Side chains at the interface of a minibinder and a bacterial monooxygenase

An arginine on a strand of the target, a bacterial monooxygenase, is the most distinctive residue of this site: it offers both a backbone for strand pairing and a long, charged side chain. Beside it, strands and helices form a hydrophobic patch bordered by charged residues.

Target sequence: MALTVNLYYTGKNGSAQQFAKEMIDQGVVAAIKAEPGNLKYDYFIPYDDPETLLLIDSWADQASLDAHHASPMMKQLAELREKYDLHMRVERYVSDDRGDDVDEQFIRK

Starting minibinder, 76 residues: PTFKSNAEVRAYLRAREREVLALAEREFGMDLGPERTFSLDDGHQDILLEMTRRNFPDAYRFARKEKLLQILIFII

Structure prediction before any mutation:
């Protein structure tokens, strides 16, 4: 079952967006997207809160996410989060896609 | 136990996953469920760090020495 983790990073004086730029510029985002089982790794900014950065972080299964959290790049991520003084709120969800055909009746063709 | 890397710390805690999750549920006062659907804020993250310091002191000390405390909270 796929997993989605929403990470809300809050900074100040633009630090959350600077963090995201450095993650992209250093190729860390591209490396994460290339990891086995990564389904999504995208940054969003709430329309009315530019000091918050939402990461939508989706993985094919728990094993793929566990491998990511054990990887050497996690130290780089921790250092970058400390550098930019980010506060983090975390939400974790699992996909409700079990091949249930009930929803087919609501899908337009 | 002595750790040489974050991967070793995580393998150690994963081997004790049932204990880790039971401690977290007790400290949070919530049922995480078999799929571990949750919402955690800074307060819950602080609780996880203190729980780890108290119950898995070697893992906590390694993470602190290596400046990895923020990622230790992903043990759940």
């Amino acid at each position: 079952m796929a997993l989605t983790v929403n990470l809300y990073y809050t900074g100040k004086n633009g630090s959350a967006q600077q963090f995201a730029k450095e993650m992209i510029d250093q190729g860390v985002v591209a490396a994460i997207k290339a990891e086995p089982g990564n389904l999504k790794y995208d940054y969003f900014i709430p329309y009315d809160d530019p000091e918050t950065l939402l990461l939508i972080d989706s993985w094919a299964d728990q094993a793929s996410l566990d491998a990511h959290h054990a990887s050497p790049m996690m130290k780089q991520l921790a250092e970058l989060r400390e550098k930019y003084d980010l506060h983090m709120r975390v939400e974790r969800y699992v996909s409700d896609d079990r091949g249930d055909d009930v929803d087919e009746q609501f899908i337009r063709k | 136990p002595t750790f040489k890397s974050n991967a070793e710390v995580r393998a150690y805690l994963r081997a004790r996953e049932r204990e880790v999750l039971a401690l977290a549920e007790r400290e949070f006062g919530m049922d995480l469920g078999p799929e571990r659907t949750f919402s955690l804020d800074d307060g819950h993250q602080d609780i996880l760090l203190e729980m780890t310091r108290r119950n898995f002191p070697d893992a906590y000390r390694f993470a602190r020495k290596e400046k990895l405390l923020q990622i230790l909270i992903f043990i759940i």

Every structure and binding outcome described here is a computational prediction, not a measurement. Target residues are labelled as such, and all others belong to the binder.

At the start, F38 and L40 in the binder's strand pair with the backbone of target R92 and V90. Helix 1 lies against target D66, H69 and A70, while F74 in helix 4 reaches toward target L7 and M88. Each design is made from, and compared with, the current lead, initially the starting sequence.

1. E35R makes predicted affinity far lower. In the loop before the strand, E35 hydrogen-bonds through its backbone to target R92 and rests against target V94. The variant cannot be placed reliably on the target, so repulsion between the new arginine and target R92 is only a plausible explanation.

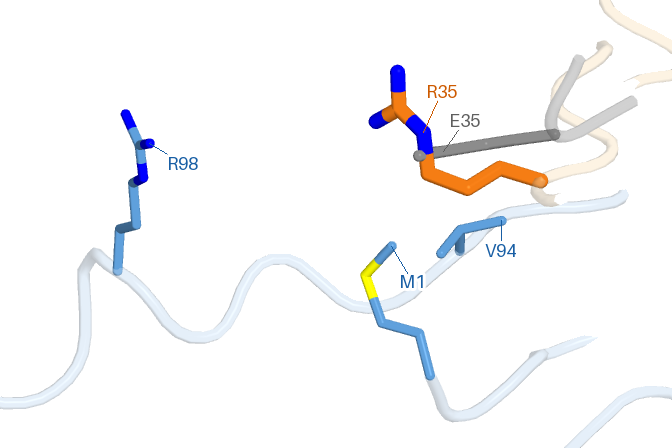
E35R near target M1, V94 and R98, with the old side chain gray, the new one orange and target residues blue. Only one of the repeated predictions is pictured each time, with dashes for its possible hydrogen bonds; some don't hold up in repeat predictions, and the text doesn't count them.

2. With F38Y, predicted binding is essentially unchanged, and the swap is not kept. Either ring lies against target R92 with the strand pairing intact, suggesting that the hydroxyl adds little. Elsewhere, F74 loses contact with target M74.

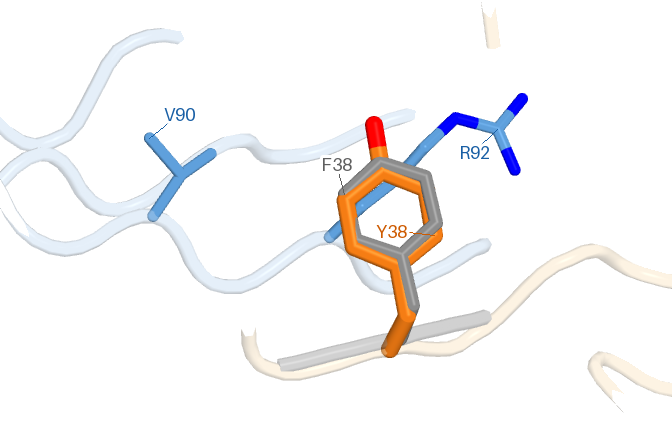
F38Y beside target V90 and R92.

3. R10I+L21V+F38Y outperforms the start by a wide margin in silico and becomes the current lead. In helix 1, I10 keeps the arginine's contacts with target H69 and A70 and adds target D66. Position 21 has no consistent target contact before or after, and Y38 behaves like F38. Elsewhere, F74 gains target V90, while R36 loses a hydrogen bond to target Q62. A compact hydrophobic residue at position 10 may suit the target helix, but its effect is not isolated.

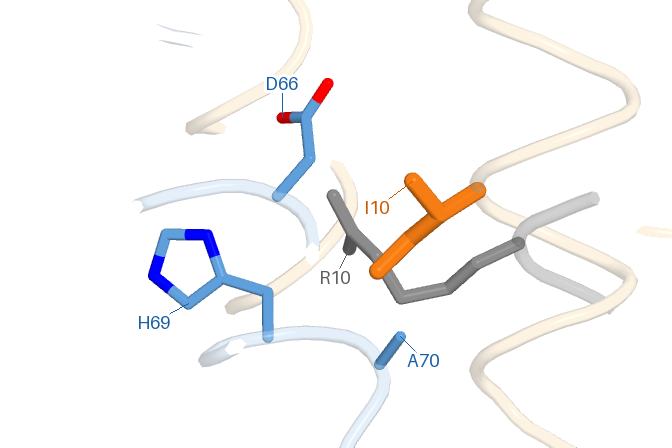
R10I against target D66, H69 and A70.

4. The modelled interaction gets weaker with D42E, so the current lead stays. In helix 2, D42 only grazes target M88, whereas the longer glutamate lies against target H87 and hydrogen-bonds to it. However, E35 loses its contacts with target R92 and V94, which may outweigh the local gain.

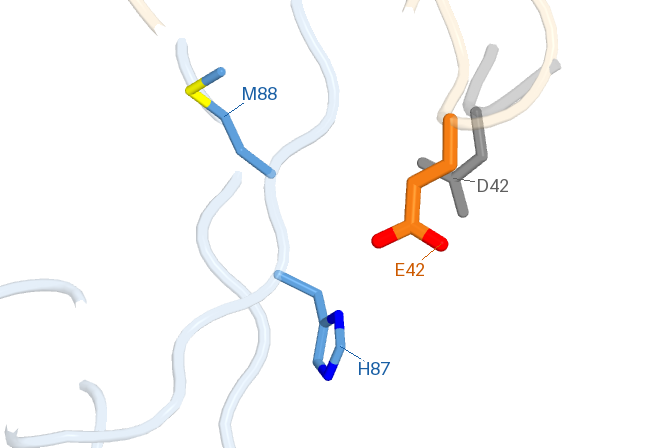
D42E beside target H87 and M88.

5. E35N+F62Y+K67G sharply reduces predicted binding. N35 keeps only faint contact with target R92 and V94, and glycine at loop position 67 removes a salt bridge to target E82. Position 62 in helix 3 stays off the interface. The backbone of R36 also lets go of target R92, so the cost may be spread over both loops.

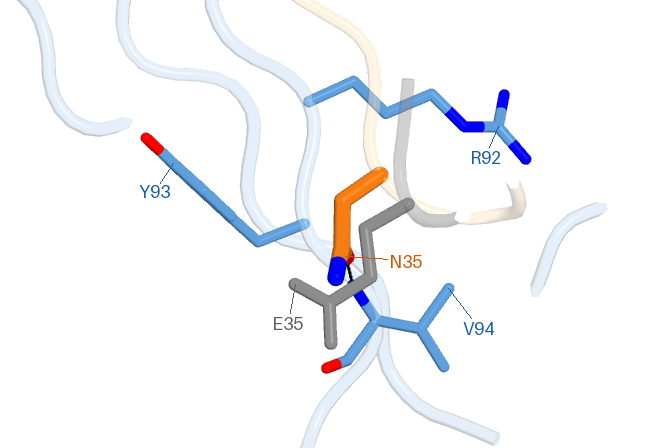
E35N near target R92, Y93 and V94, with the old binder laid onto the new pose.

6. For E66Q, predicted affinity is much lower. E66 in helix 3 holds target K75 through a salt bridge and a backbone hydrogen bond, while glutamine makes no lasting contact. The side chains are similar in size, which points to the charge as important, although E35 and Q45 also lose contacts.

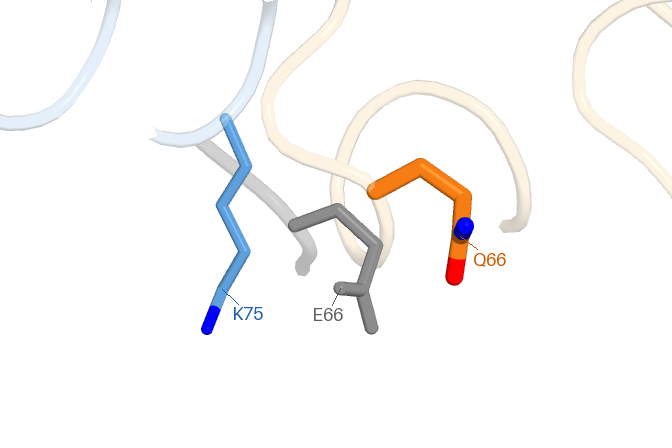
E66Q beside target K75.

7. E35M+Q45R+E66M underperforms badly in silico. The swaps replace the partners of target R92 and K75, along with Q45 in helix 2, which hydrogen-bonds to the backbone of target M88 and V90. No dependable binding arrangement emerges, so the loss cannot be divided among them.

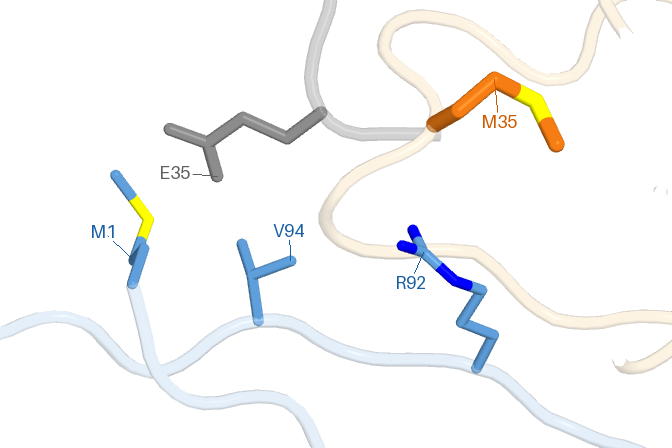
E35M near target M1, R92 and V94, with the variant laid onto the earlier design's pose.

8. Predicted binding is greatly reduced by L68F+F74Y+I76V. F74 nestles among target V5, L7, H69, M88 and V90, but tyrosine retains only target L7 and H69, perhaps because a hydroxyl is costly to bury there. Also in helix 4, F68 loses the leucine's contact with target M74, and the terminal V76 gives up a glancing contact with target R92. Any of these could contribute.

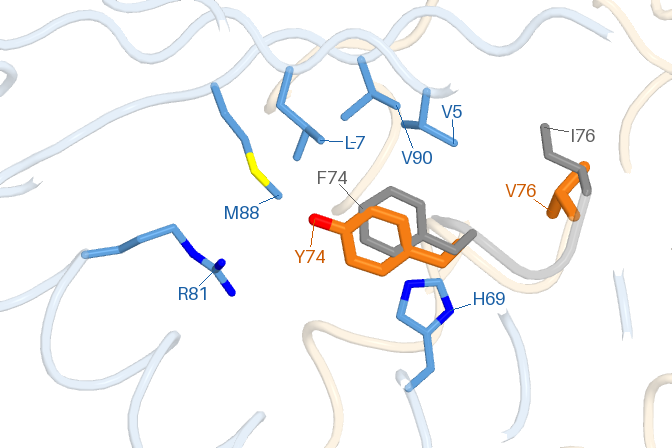
F74Y and I76V with target V5, L7, H69, R81, M88 and V90.

9. With Y38K+Q45M+I71L, the modelled interaction gets far weaker. K38 preserves the strand pairing but no longer lies against target R92, and methionine cannot reproduce the hydrogen bonds from Q45 to the target backbone. L71 in helix 4 sits more closely against target H69 and M74, apparently without making up the difference.

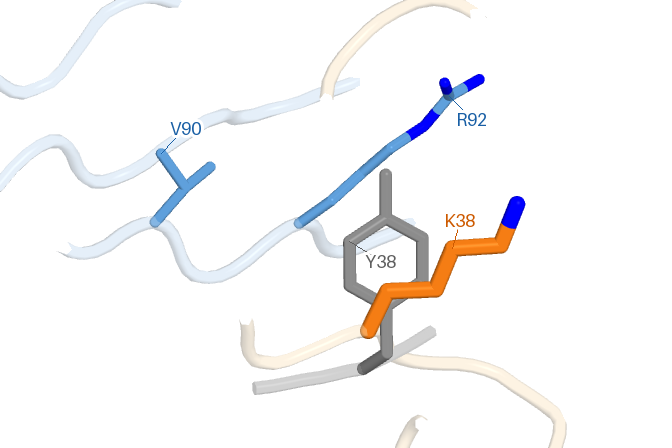
Y38K beside target V90 and R92.

10. E35V+Q45I+Q70D leaves predicted affinity far lower. V35 loses target R92 and V94, and I45 has no amide to offer the target backbone. In helix 4, Q70 hydrogen-bonds to target R81 and leans on target M88, whereas aspartate only brushes them. Its charge suits an arginine, but it may be too short.

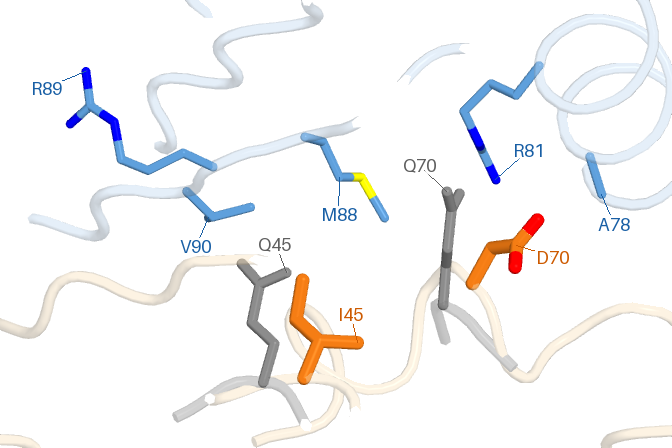
Q70D and Q45I with target A78, R81, M88, R89 and V90.

11. R14Q strongly underperforms the current lead in silico. From helix 1, R14 forms a salt bridge with target D66 and lies along target Q62. The variant's position on the target is uncertain, but a shorter, neutral side chain cannot form that salt bridge, which probably serves as an anchor.

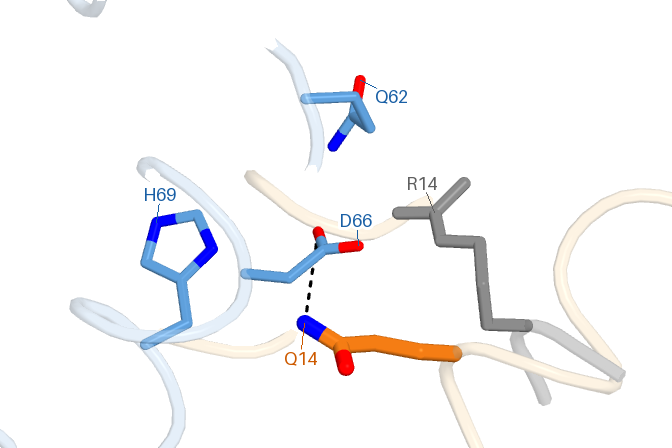
R14Q near target Q62, D66 and H69.

12. After I10V+Y38R+F74L, predicted binding is much reduced. V10 keeps the same partners as isoleucine. R38 maintains the strand pairing but puts a positive charge close to target R92, and the smaller L74 loses target V5 and H69. Repulsion and poorer filling of the hydrophobic patch are both reasonable suspects.

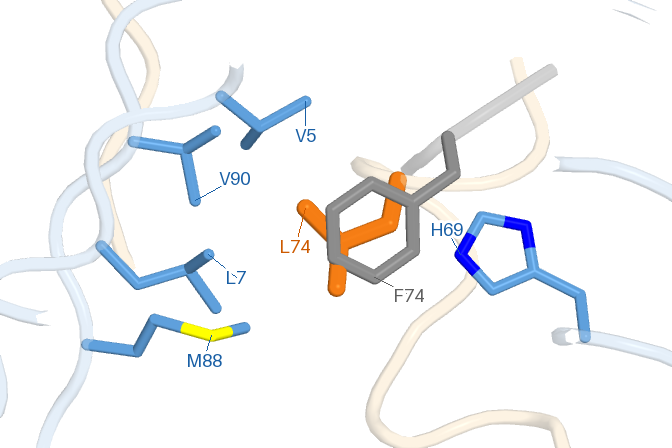
F74L among target V5, L7, H69, M88 and V90.

13. N6M gives higher predicted affinity and is carried forward. In helix 1, N6 hydrogen-bonds to the backbone of target H69, A70 and S71, yet methionine has no persistent target contact. Elsewhere, I71 settles against target M74. These contacts do not readily explain the improvement.

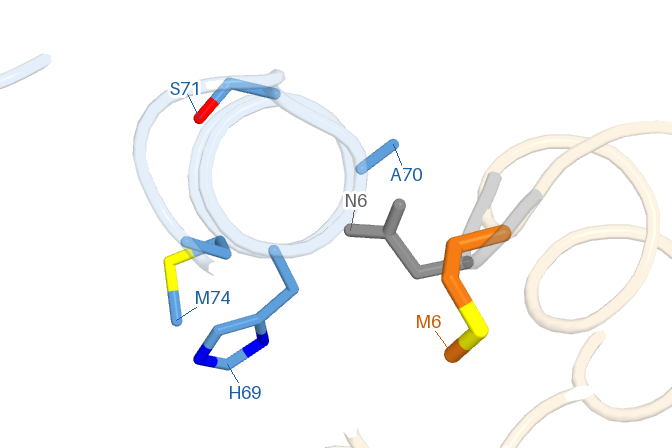
N6M near target H69, A70, S71 and M74.

14. L68Q performs about as well as the current lead in silico, and leucine stays. Glutamine keeps the contacts with target M74 and K75 and adds a hydrogen bond to the backbone of target M74. That bond may only repay the cost of taking an amide out of water.

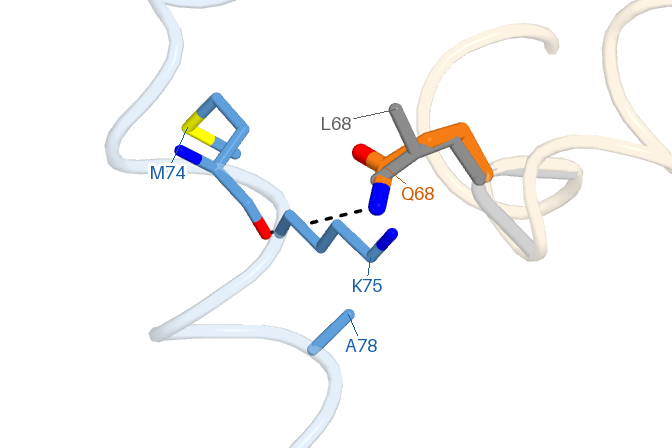
L68Q beside target M74, K75 and A78.

15. A7T+L40T+D41H makes the modelled interaction much weaker. Position 7 in helix 1 still just skims target A70. T40 keeps the strand pairing with target V90 and adds a hydrogen bond, and H41 in the next loop gains contact with target R89, while Q70 loses its packing with target R81. The contacts hardly account for so large a drop; losing the hydrophobic bulk of L40 is one possibility.

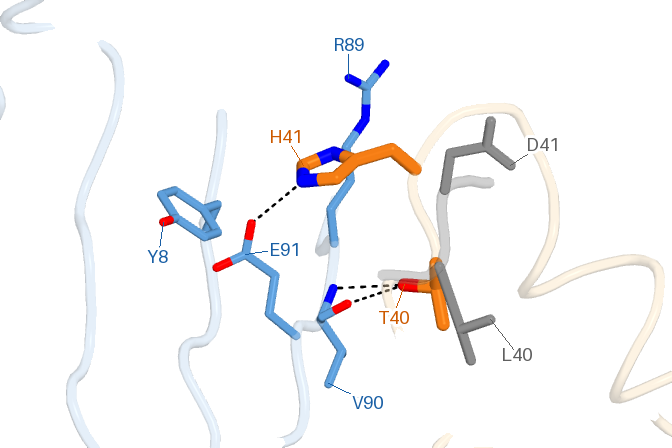
L40T and D41H with target Y8, R89, V90 and E91.

16. D42E, now made alongside M6, improves predicted binding and joins the current lead. Aspartate scarcely reaches target H87, while glutamate again rests against it and forms a hydrogen bond. Unlike in design 4, the E35 contacts survive. The extra reach may therefore help only when the rest of the interface is undisturbed.

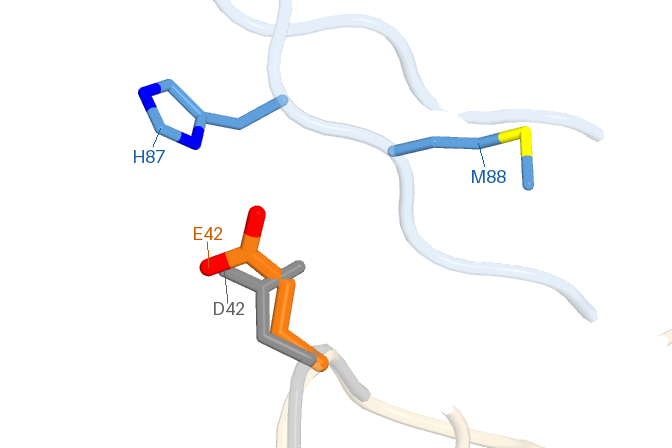
D42E next to target H87 and M88.

17. Predicted affinity stays about level with Q70E, which is not retained. A salt bridge replaces the hydrogen bond to target R81, and packing moves from target R81 and M88 to target A78. The trade appears even, suggesting that a side chain of this length can be neutral or acidic.

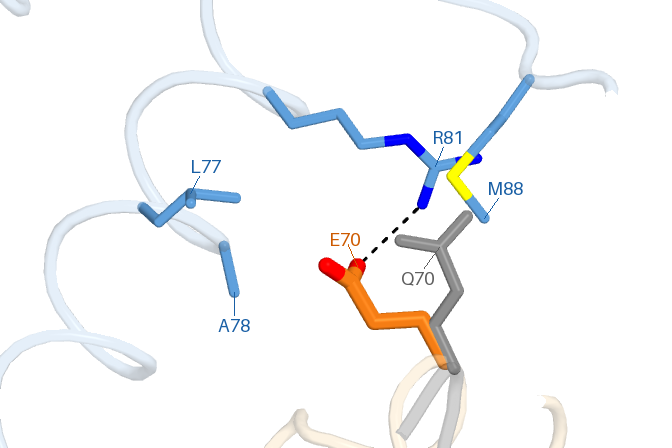
Q70E with target L77, A78, R81 and M88.

18. T37V+Q45I+Q70E heavily underperforms in silico. In the loop, V37 keeps target Y93 and adds target V94, while I45 touches target M88 without the former hydrogen bond. E70 pairs with target R81 but also approaches the negative charge of target D57. The binder shifts, losing the E35 contacts and the salt bridge from E66 to target K75. Since Q70E alone is neutral, the other swaps or the combination probably bear the cost.

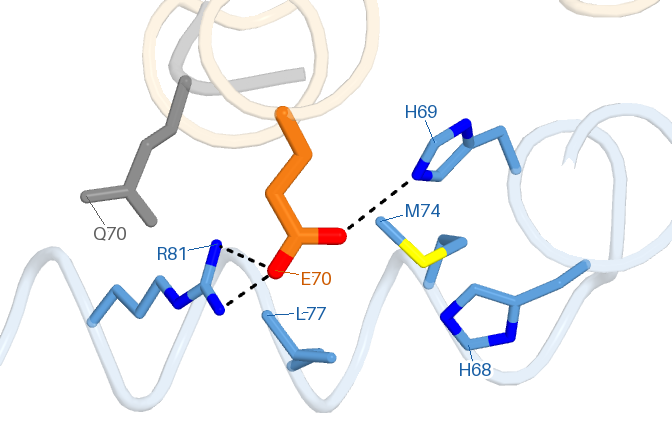
Q70E near target H68, H69, M74, L77 and R81, with the old binder laid onto the new pose.

19. With R36E, predicted affinity is lower, and arginine stays. R36 sits close to the like-charged target R92, so reversing its charge looks attractive. Yet E36 loses the backbone hydrogen bond to that residue, as does E35, while P34 gains one. The loop's shape may matter more here than charge matching.

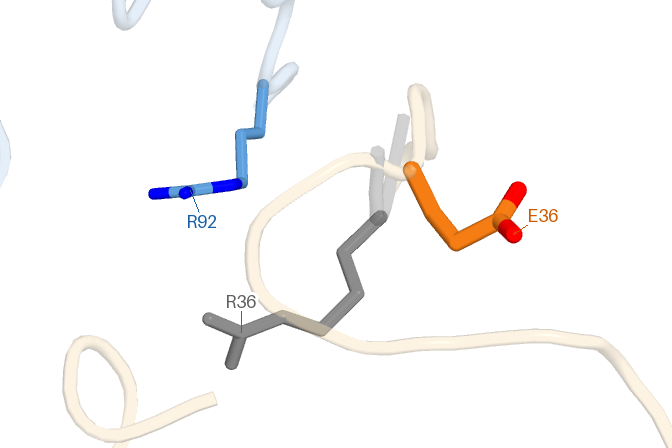
R36E beside target R92.

The best overall is design 16, which carries N6M+R10I+L21V+F38Y+D42E and has far higher predicted affinity than the start.

Final sequence: PTFKSMAEVIAYLRAREREVVALAEREFGMDLGPERTYSLDEGHQDILLEMTRRNFPDAYRFARKEKLLQILIFII

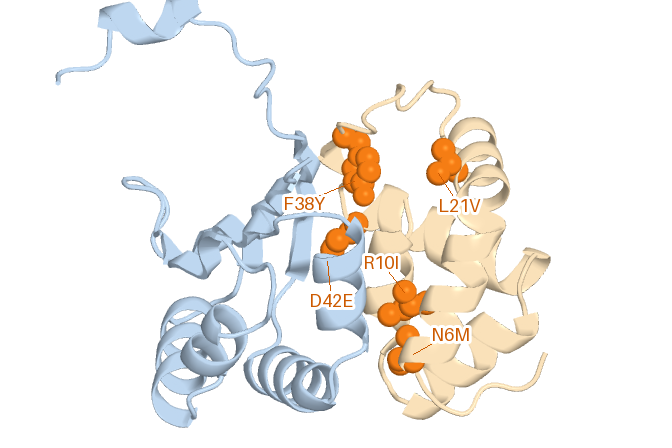
The final complex, with the target pale blue, the binder pale orange and side chains that differ from the start as orange spheres.

The predictions favor a binder that pairs positions 38 and 40 with the backbone of target R92 and V90, with phenylalanine or tyrosine at 38 and the loop residues E35 and R36 preserved. They also favor salt bridges from R14 to target D66 and from E66 to target K75. Glutamate at 42 can help by reaching target H87, though it does so here only in the design carrying M6. Position 68 accepts leucine or glutamine, and position 70 glutamine or glutamate.

Combined swaps give less certain support for a compact hydrophobic residue at 10, leucine at 40, glutamine at 45 to bond with the target backbone, and phenylalanine at 74 to fill the hydrophobic patch. The models argue against neutralizing R14 or E66, placing a positive charge at 35 and probably 38, and accepting a new local contact that pulls the loop away from target R92.